# Fitting a minibinder to a Halostella NAD-binding protein

How can a small protein cover a greasy patch that is ringed with charges? The site on this NAD-binding protein from Halostella poses that problem. The target's Pro65, Leu91, Ile95 and Leu114 offer nonpolar surface, while Arg85, Glu87, Arg88 and several aspartates lie around them, costly to shield from water without a partner.

The target sequence, possibly one domain of the protein: MGEALRPDVERGATTCVVGNDAVAVDLAERLAGQTTAVLVSPDADVVADADRRGLDARLADVTDPRALEDAGASAADVLVAGFRRDERNILLAQIAKTGFDTGTVVVRLDDPDLRDAFDDIGVETVCVTSVVADELAGRVM

The starting binder, 65 residues long: GNARYVEVVISSLERIIEKFKNKIDKPVIEDVLEQLEEIKESEEEDPEIFSQLYKIAEAIADQIS

Co-folded model of the target and the binder:
């Protein structure tokens, strides 16, 4: 038994994943089995791929908070800031937590040193570098 | 409008600069703070404001990493 989902991510919750790569799409697909999940992406090819998988995917300019609101991101119980670029995820998390007042915000990070950027706003962080290294080390050992 | 979100983002970037100032070159800090002040003084309906804020965030993140 690895890490469990947080207690406040329950059946019936609305989860919004914001991103533009295979991780974001796969995550949205996994969450759609347990929640009402929406993928919001600035990349039309990503939205088309998600649509082919049967996901609720919406195209939006994710740098514009009004566009995020129109896509339904501001109404989500849980938002995942899931881009590969840490600076995109930092600003998106701030908009979500302090602008939309989203209850749970989870942030994808590559650089563990940037984790401290979130100390005062109460978001959860996942350091992809640490997770991947831990998994690979477990396979080598 | 977007004015509230601009304030939220600027406040966040200023806090990040203060927290990580020992990892950021002083000329970069001075340049970023000047740009943030210019944005505070500009019309908040400028469609380029968030593009500018994301570029500032990128400059800060490049210094920290």
């Amino acid at each position: 038994m690895g890490e469990a989902l947080r207690p406040d991510v329950e059946r019936g919750a609305t989860t919004c994943v914001v991103g533009n790569d295979a991780v974001a799409v796969d995550l949205a697909e996994r969450l759609a089995g347990q929640t009402t999940a929406v993928l919001v992406s600035p990349d039309a090819d990503v939205v088309a791929d998600a649509d082919r998988r049967g996901l609720d995917a919406r195209l939006a300019d994710v740098t514009d908070p009004r566009a995020l609101e129109d896509a339904g991101a501001s109404a989500a119980d849980v938002l995942v800031a899931g881009f590969r670029r840490d600076e995109r995820n930092i600003l998106l998390a701030q908009i979500a937590k302090t602008g939309f007042d989203t209850g749970t915000v989870v942030v994808r990070l590559d650089d563990p040193d940037l984790r401290d950027a979130f100390d005062d706003i109460g978001v959860e962080t996942v350091c992809v570098t640490s997770v991947v290294a831990d998994e690979l080390a477990g396979r080598v050992m | 409008g977007n004015a509230r979100y601009v304030e939220v983002v600027i406040s966040s970037l200023e806090r990040i600069i203060e927290k990580f100032k020992n990892k950021i070159d002083k000329p970069v800090i001075e340049d970023v703070l000047e740009q943030l002040e210019e944005i505070k003084e500009s019309e908040e309906e400028d469609p380029e404001i968030f593009s500018q804020l994301y570029k500032i965030a990128e400059a800060i993140a490049d210094q920290i990493s």

The binder meets the site mainly with helices 1 and 3. Each variant makes substitutions in the incumbent, the best binder so far, and is compared with it. Every structure here, and every verdict on whether binding improves, weakens or holds, comes from computation rather than measurement.

## Helix 3 and the tip of helix 1

Q: What happens when Asn2Glu, on helix 1, is paired with Leu53Val, on helix 3?

A: The variant ranks lower. Binder Glu2 rests against the target's Arg66, which asparagine only brushed, but forms no salt bridge. Val53, like leucine, hardly reaches target Leu91. Binder Tyr5 loses its packing on target Ile95, a possible cost that cannot be assigned to either substitution.

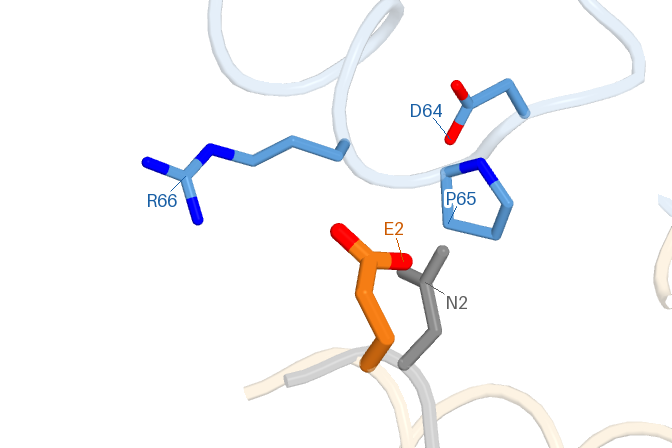
Asn2Glu near target Asp64, Pro65 and Arg66, with the old side chain gray, the new one orange and target residues blue. The close-ups each come from a single predicted structure, whose polar contacts are dashed; the text counts only contacts that most of the models share.

Q: How does Phe50Arg, on helix 3, fare?

A: It is predicted to destabilize the complex greatly. The binder's phenylalanine packs on target Pro65, whereas with arginine no reliable binding arrangement emerges. A charged group is probably a poor cover for proline's nonpolar ring.

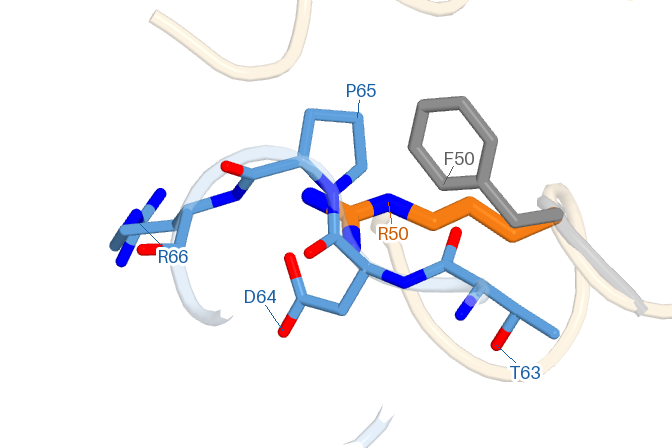
Phe50Arg laid onto the earlier design's pose, near target Thr63, Asp64, Pro65 and Arg66.

Q: What does Ala61Ile do, farther along helix 3?

A: This substitution is predicted to stabilize the complex, and the variant becomes the incumbent. Alanine scarcely reaches the target's Glu87, while isoleucine packs against Glu87, Ile90 and Leu114. The larger branched side chain appears to fill unused nonpolar space.

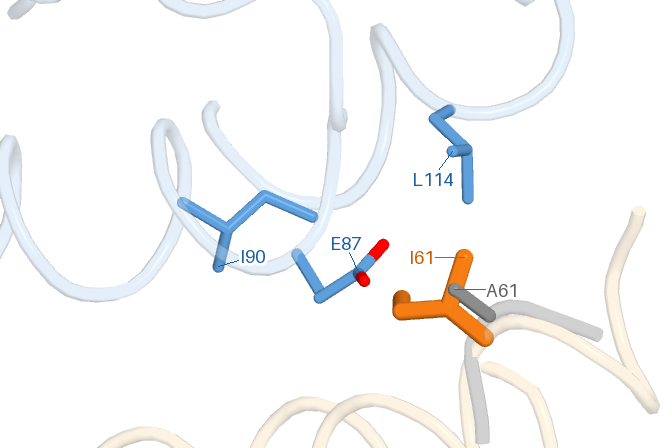
Ala61Ile with target Glu87, Ile90 and Leu114.

Q: What comes of Asn2Ile, Val8Tyr and Tyr54Glu together?

A: The combination ranks lower. Binder Ile2 still touches target Arg66 but cannot keep asparagine's hydrogen bond. Tyr8, on helix 1, lies on target Thr98 and Gly99 where valine covered Gln94 and Thr98. Glu54, on helix 3, forms salt bridges with target Arg85 and Arg88 but gives up tyrosine's packing on Thr63 and Leu91. Neighbouring helix 1 contacts also lapse, so lost packing may outweigh the charge pairs.

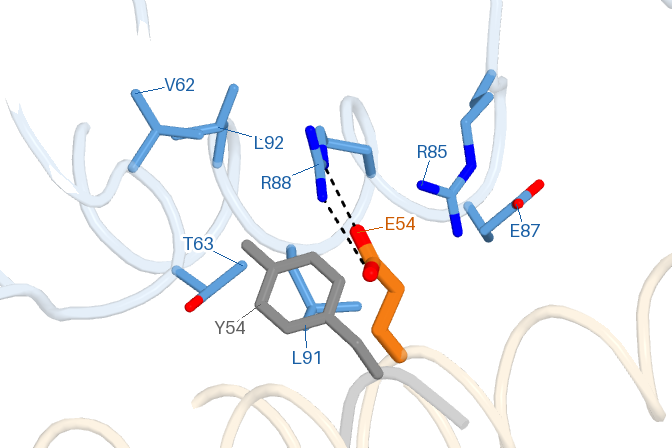
Tyr54Glu with target Thr63, Arg85, Arg88 and Leu91.

Q: And if Tyr54Glu comes with Asn2Val and Phe50Met?

A: This variant also ranks below the incumbent. Binder Glu54 again pairs with the target's arginines, this time retaining Leu91. Met50 keeps the ring's contacts with target Thr63 and Pro65 and adds Ile95. Val2 loses the hydrogen bond to target Arg66, while binder Glu45 loses Arg66 and Ala57 loses Leu91. No single cause stands out.

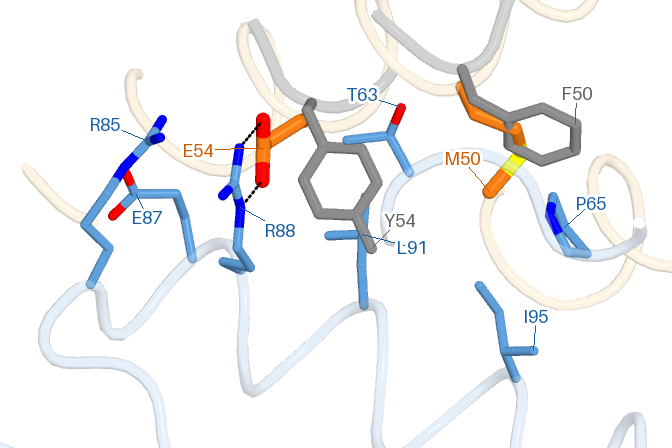
Tyr54Glu and Phe50Met with target Thr63, Pro65, Arg85, Arg88, Leu91 and Ile95.

## The ends of the contact helices

Q: What is the effect of Lys23Arg, at the far end of helix 1?

A: The ranking is essentially unchanged, and the incumbent stays. Arginine makes a salt bridge with target Asp113, which lysine only grazes, but binder Glu45 loses its bridge to target Arg66. The gain and loss may cancel, or such peripheral pairs may be worth little.

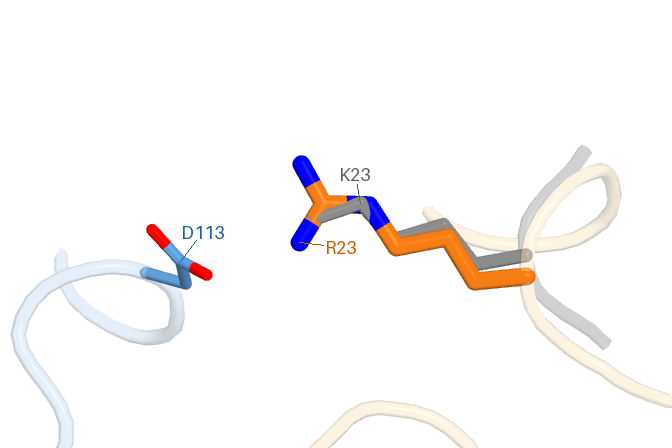
Lys23Arg beside target Asp113.

Q: How do Arg4Gln and Lys23Pro, at opposite ends of helix 1, play out?

A: The pair ranks far lower. Binder Arg4 packs on target Gly99 and hydrogen-bonds to its backbone, while glutamine holds no lasting contact. Pro23 makes none either, though lysine contributed little. Proline lacks the backbone NH that helices use, so local distortion may add to the loss of the arginine.

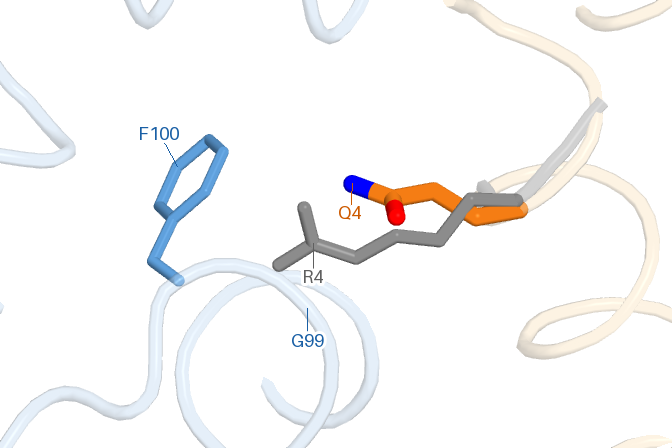
Arg4Gln near target Gly99 and Phe100.

Q: Where does Ile64Leu, at the end of helix 3, leave the design?

A: It is predicted to destabilize the complex. Both isomers pack on target Leu114, but binder Ser65 loses its hydrogen bond to target Asp111, and the Glu45 bridge to target Arg66 disappears. The different branching may shift how the helix end sits.

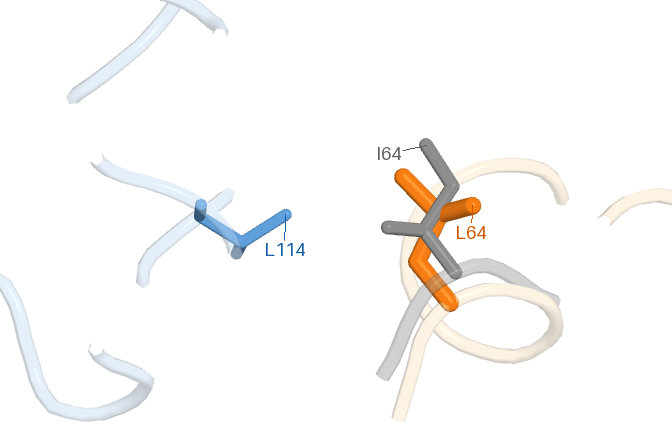
Ile64Leu against target Leu114.

## The face near target Ala117 and its partners on helix 3

Q: What follows from Ile16Val and Phe20Gln on helix 1, plus Glu45Ser in a loop?

A: The variant ranks lower. Binder Val16 keeps target Ala117 and adds Phe118, but Gln20 retains only Ala117 where phenylalanine also covered Asp116. Ser45 cannot make glutamate's salt bridge to target Arg66. Losing the aromatic surface is a plausible cost, though it is not isolated here.

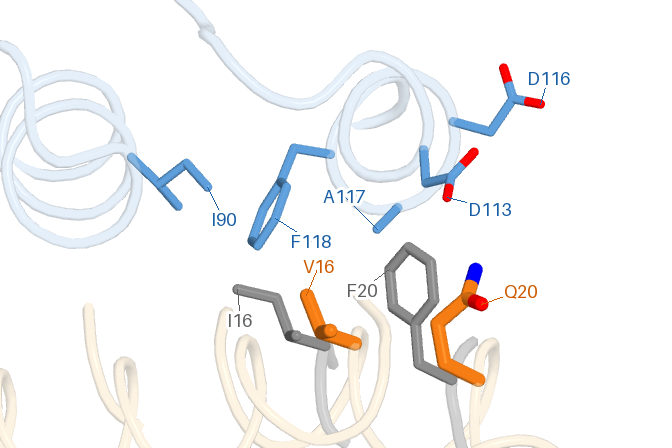
Phe20Gln and Ile16Val with target Asp116, Ala117 and Phe118.

Q: What about Lys19Asn, Leu53Ile and Ala57Arg?

A: Together they are predicted to destabilize the complex severely, leaving no dependable placement for the binder. In the incumbent, Lys19 pairs with target Asp119, Ala57 packs on target Leu91, and Leu53 just skims that leucine. Asparagine removes a charge, and arginine may crowd a close nonpolar contact, but the effects cannot be separated.

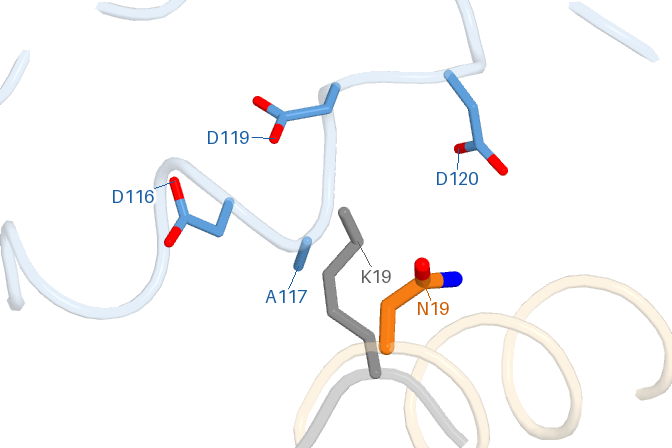
Lys19Asn laid onto the earlier design's pose, near target Asp116, Asp119 and Asp120.

Q: How does the complex respond to Arg15Pro with Phe50Lys?

A: The variant ranks far lower, and its binding position is uncertain. Proline removes binder Arg15's salt bridge to target Asp120 and probably disrupts helix 1. Lysine replaces the ring lying on target Thr63 and Pro65 with a positive charge, echoing Phe50Arg. Either could be enough.

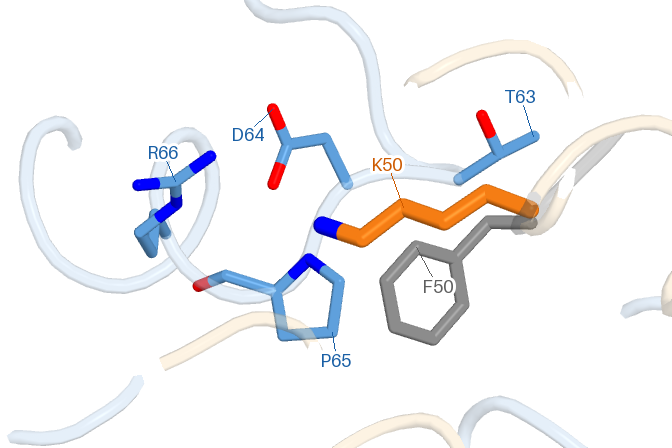
Phe50Lys laid onto the earlier design's pose, near target Thr63, Pro65 and Arg66.

Q: What do Ile16Pro, Lys19Leu and Leu53Ile produce?

A: They produce a large drop in rank, again without a trustworthy arrangement. Proline enters helix 1 where binder Ile16 packs on target Ala117, and leucine cannot replace Lys19's charge pairing with target Asp119. Helix damage is a likely cause, although Leu53Ile, at the fringe of target Leu91, has now featured in two steep falls and cannot be cleared.

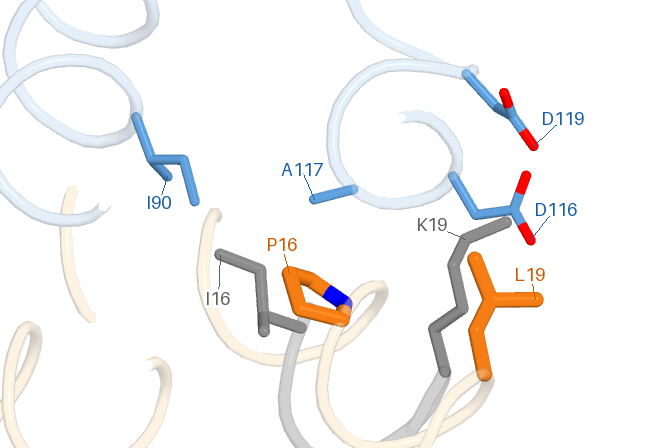
Lys19Leu and Ile16Pro laid onto the earlier design's pose, near target Ala117 and Asp119.

Q: What results from Phe20Tyr with Ser51Arg?

A: The pair is predicted to stabilize the complex and joins Ile61 in the incumbent. Binder Tyr20 keeps a ring on target Ala117, trades packing on Asp116 for Leu114, and hydrogen-bonds to the backbone of Asp113 and Ala117. On helix 3, Arg51 reaches target Asp61 for a salt bridge, where serine had no steady partner. Both additions look useful, and either could account for the gain, which comes despite binder Asn2 and Glu45 letting go of target Arg66.

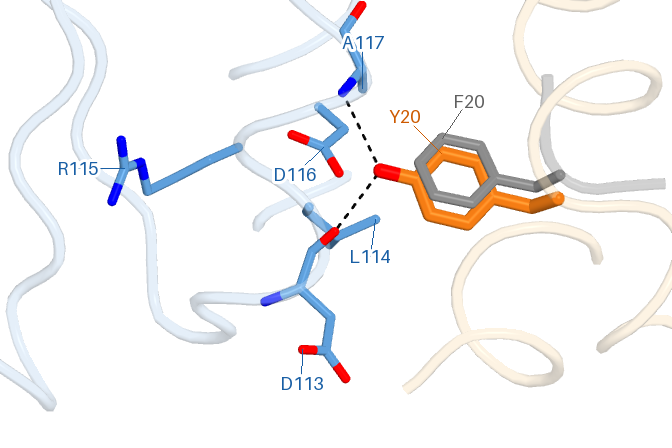
Phe20Tyr with target Asp113, Leu114, Asp116 and Ala117.

## Helix 3 along the charged rim

Q: What happens with Asn2Ile, Tyr54Glu and Glu58Lys?

A: The variant ranks higher, and all three substitutions are carried forward. Binder Ile2 packs on target Arg66, which asparagine now barely reaches. Glu54 bridges to target Arg85 and Arg88, keeping tyrosine's contact with Leu91. The old Glu58 paired with target Arg85 but sat near the like-charged Glu87, and Lys58 packs on Glu87 without that repulsion.

Earlier variants with Glu54 ranked lower while Glu58 was still present. Perhaps the two acids, a helical turn apart, competed for target Arg85, and lysine relieves the conflict. Other residues differ too, so this remains an inference.

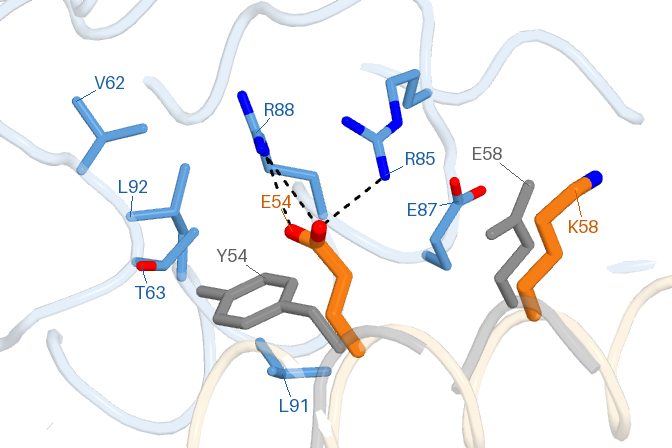
Tyr54Glu and Glu58Lys with target Arg85, Glu87, Arg88 and Leu91.

Q: How does Phe50Met behave on its own?

A: It ranks about level with the incumbent and is not kept. Methionine preserves packing on target Thr63 and Pro65 and reaches Ile95, while binder Val9 loses Ile95 and Ala57 loses target Glu87. Set beside the arginine result, this suggests that nonpolar bulk matters more here than aromaticity.

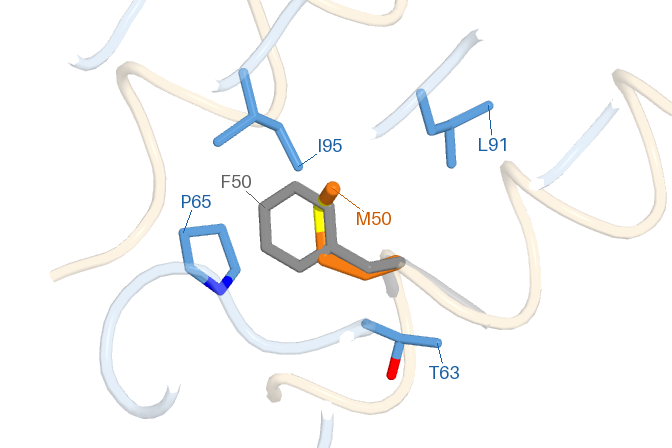
Phe50Met with target Thr63, Pro65, Leu91 and Ile95.

Q: What does Pro47Phe do at the start of helix 3?

A: It is predicted to destabilize the complex. Phenylalanine keeps proline's contact with target Asp64 and adds Arg66, so the contacts do not explain the decline. Proline often suits the first turn of a helix and may serve the binder's own shape.

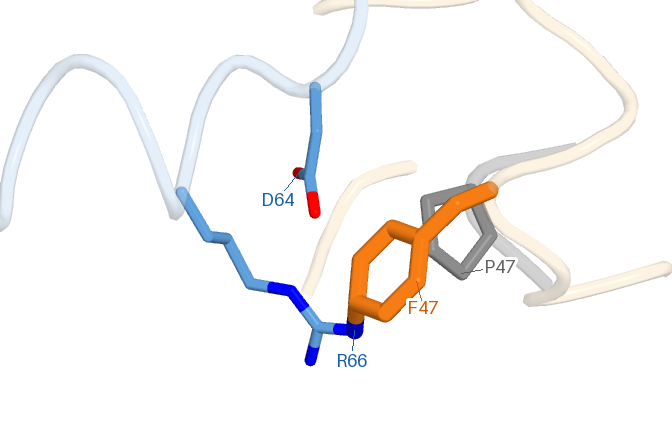
Pro47Phe near target Asp64 and Arg66.

## The first half of helix 1

Q: What is the outcome of Ser12Gly?

A: It ranks higher and enters the incumbent. Serine packs against and hydrogen-bonds to target Gln94, whereas glycine bonds to it through the backbone. Binder Arg4 exchanges target Gly99 for a salt bridge with Glu69, Tyr5 gains packing on Glu69, and Arg15 gains Ile121, though Ile16 loses Ala117. Glycine usually weakens helices, but removing the side chain may let this one settle better against the target.

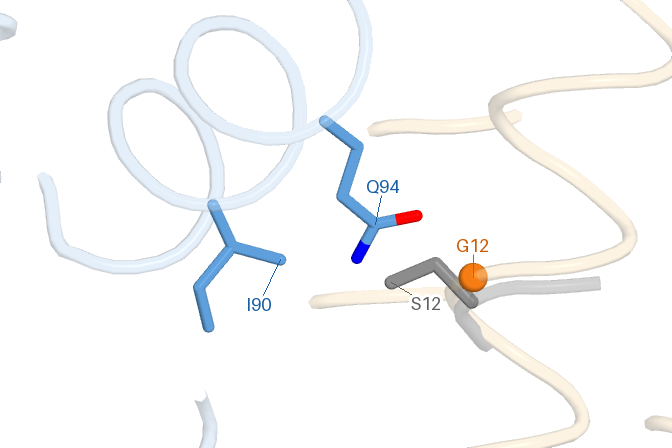
Ser12Gly with target Ile90 and Gln94.

Q: And Ala3Asp?

A: Predicted stability holds about steady, so the incumbent remains. Aspartate forms a salt bridge with target Arg66, where alanine had no lasting contact. Binder Arg4 loses its bridge to target Glu69, however, and Tyr5 trades Ile95 for Arg66. The contacts seem to be redistributed without net benefit.

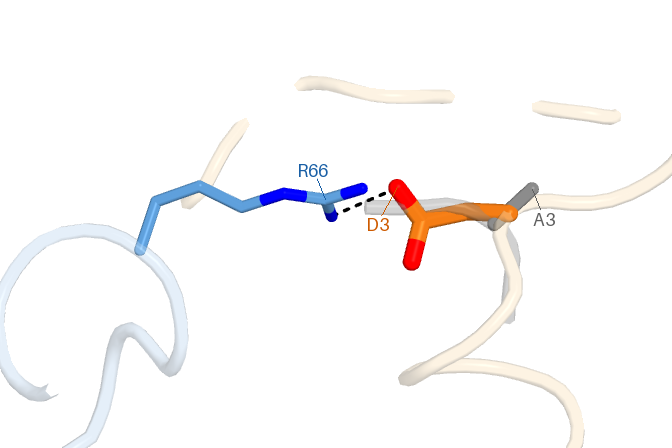
Ala3Asp beside target Arg66.

## The whole interface

The best design is the Ser12Gly variant, which also carries Asn2Ile, Phe20Tyr, Ser51Arg, Tyr54Glu, Glu58Lys and Ala61Ile. It ranks far higher than the start, and its interface is predicted with confidence.

Its sequence: GIARYVEVVISGLERIIEKYKNKIDKPVIEDVLEQLEEIKESEEEDPEIFRQLEKIAKAIIDQIS

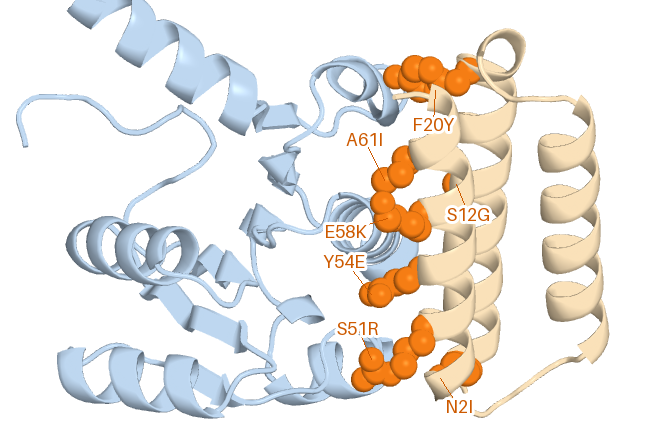
The final complex, with the target pale blue, the binder pale orange and side chains that differ from the start as orange spheres.

The predictions favor nonpolar cover for the target's greasy surface. Binder Tyr5, Val8 and Val9 span the stretch from target Leu91 to Phe100, phenylalanine or methionine at position 50 covers target Pro65, and isoleucines at 61 and 64 meet target Leu114. Glycine is preferred over serine at position 12, opposite target Gln94.

Around the rim, the favored design matches local charge, with binder Arg4 facing target Glu69, Arg15 facing Asp120 and Arg51 facing Asp61. Binder Lys19 and Tyr20 hydrogen-bond to the target backbone around Ala117. Glu54 pairs with target Arg85 and Arg88, but ranks higher only in the variant that also has Lys58.

The predictions argue against positive charge at binder position 50, leucine at 64 and phenylalanine at 47, and, from combined substitutions only, against proline in helix 1. Extra salt bridges to target Arg66 or Asp113 bring no predicted gain by themselves.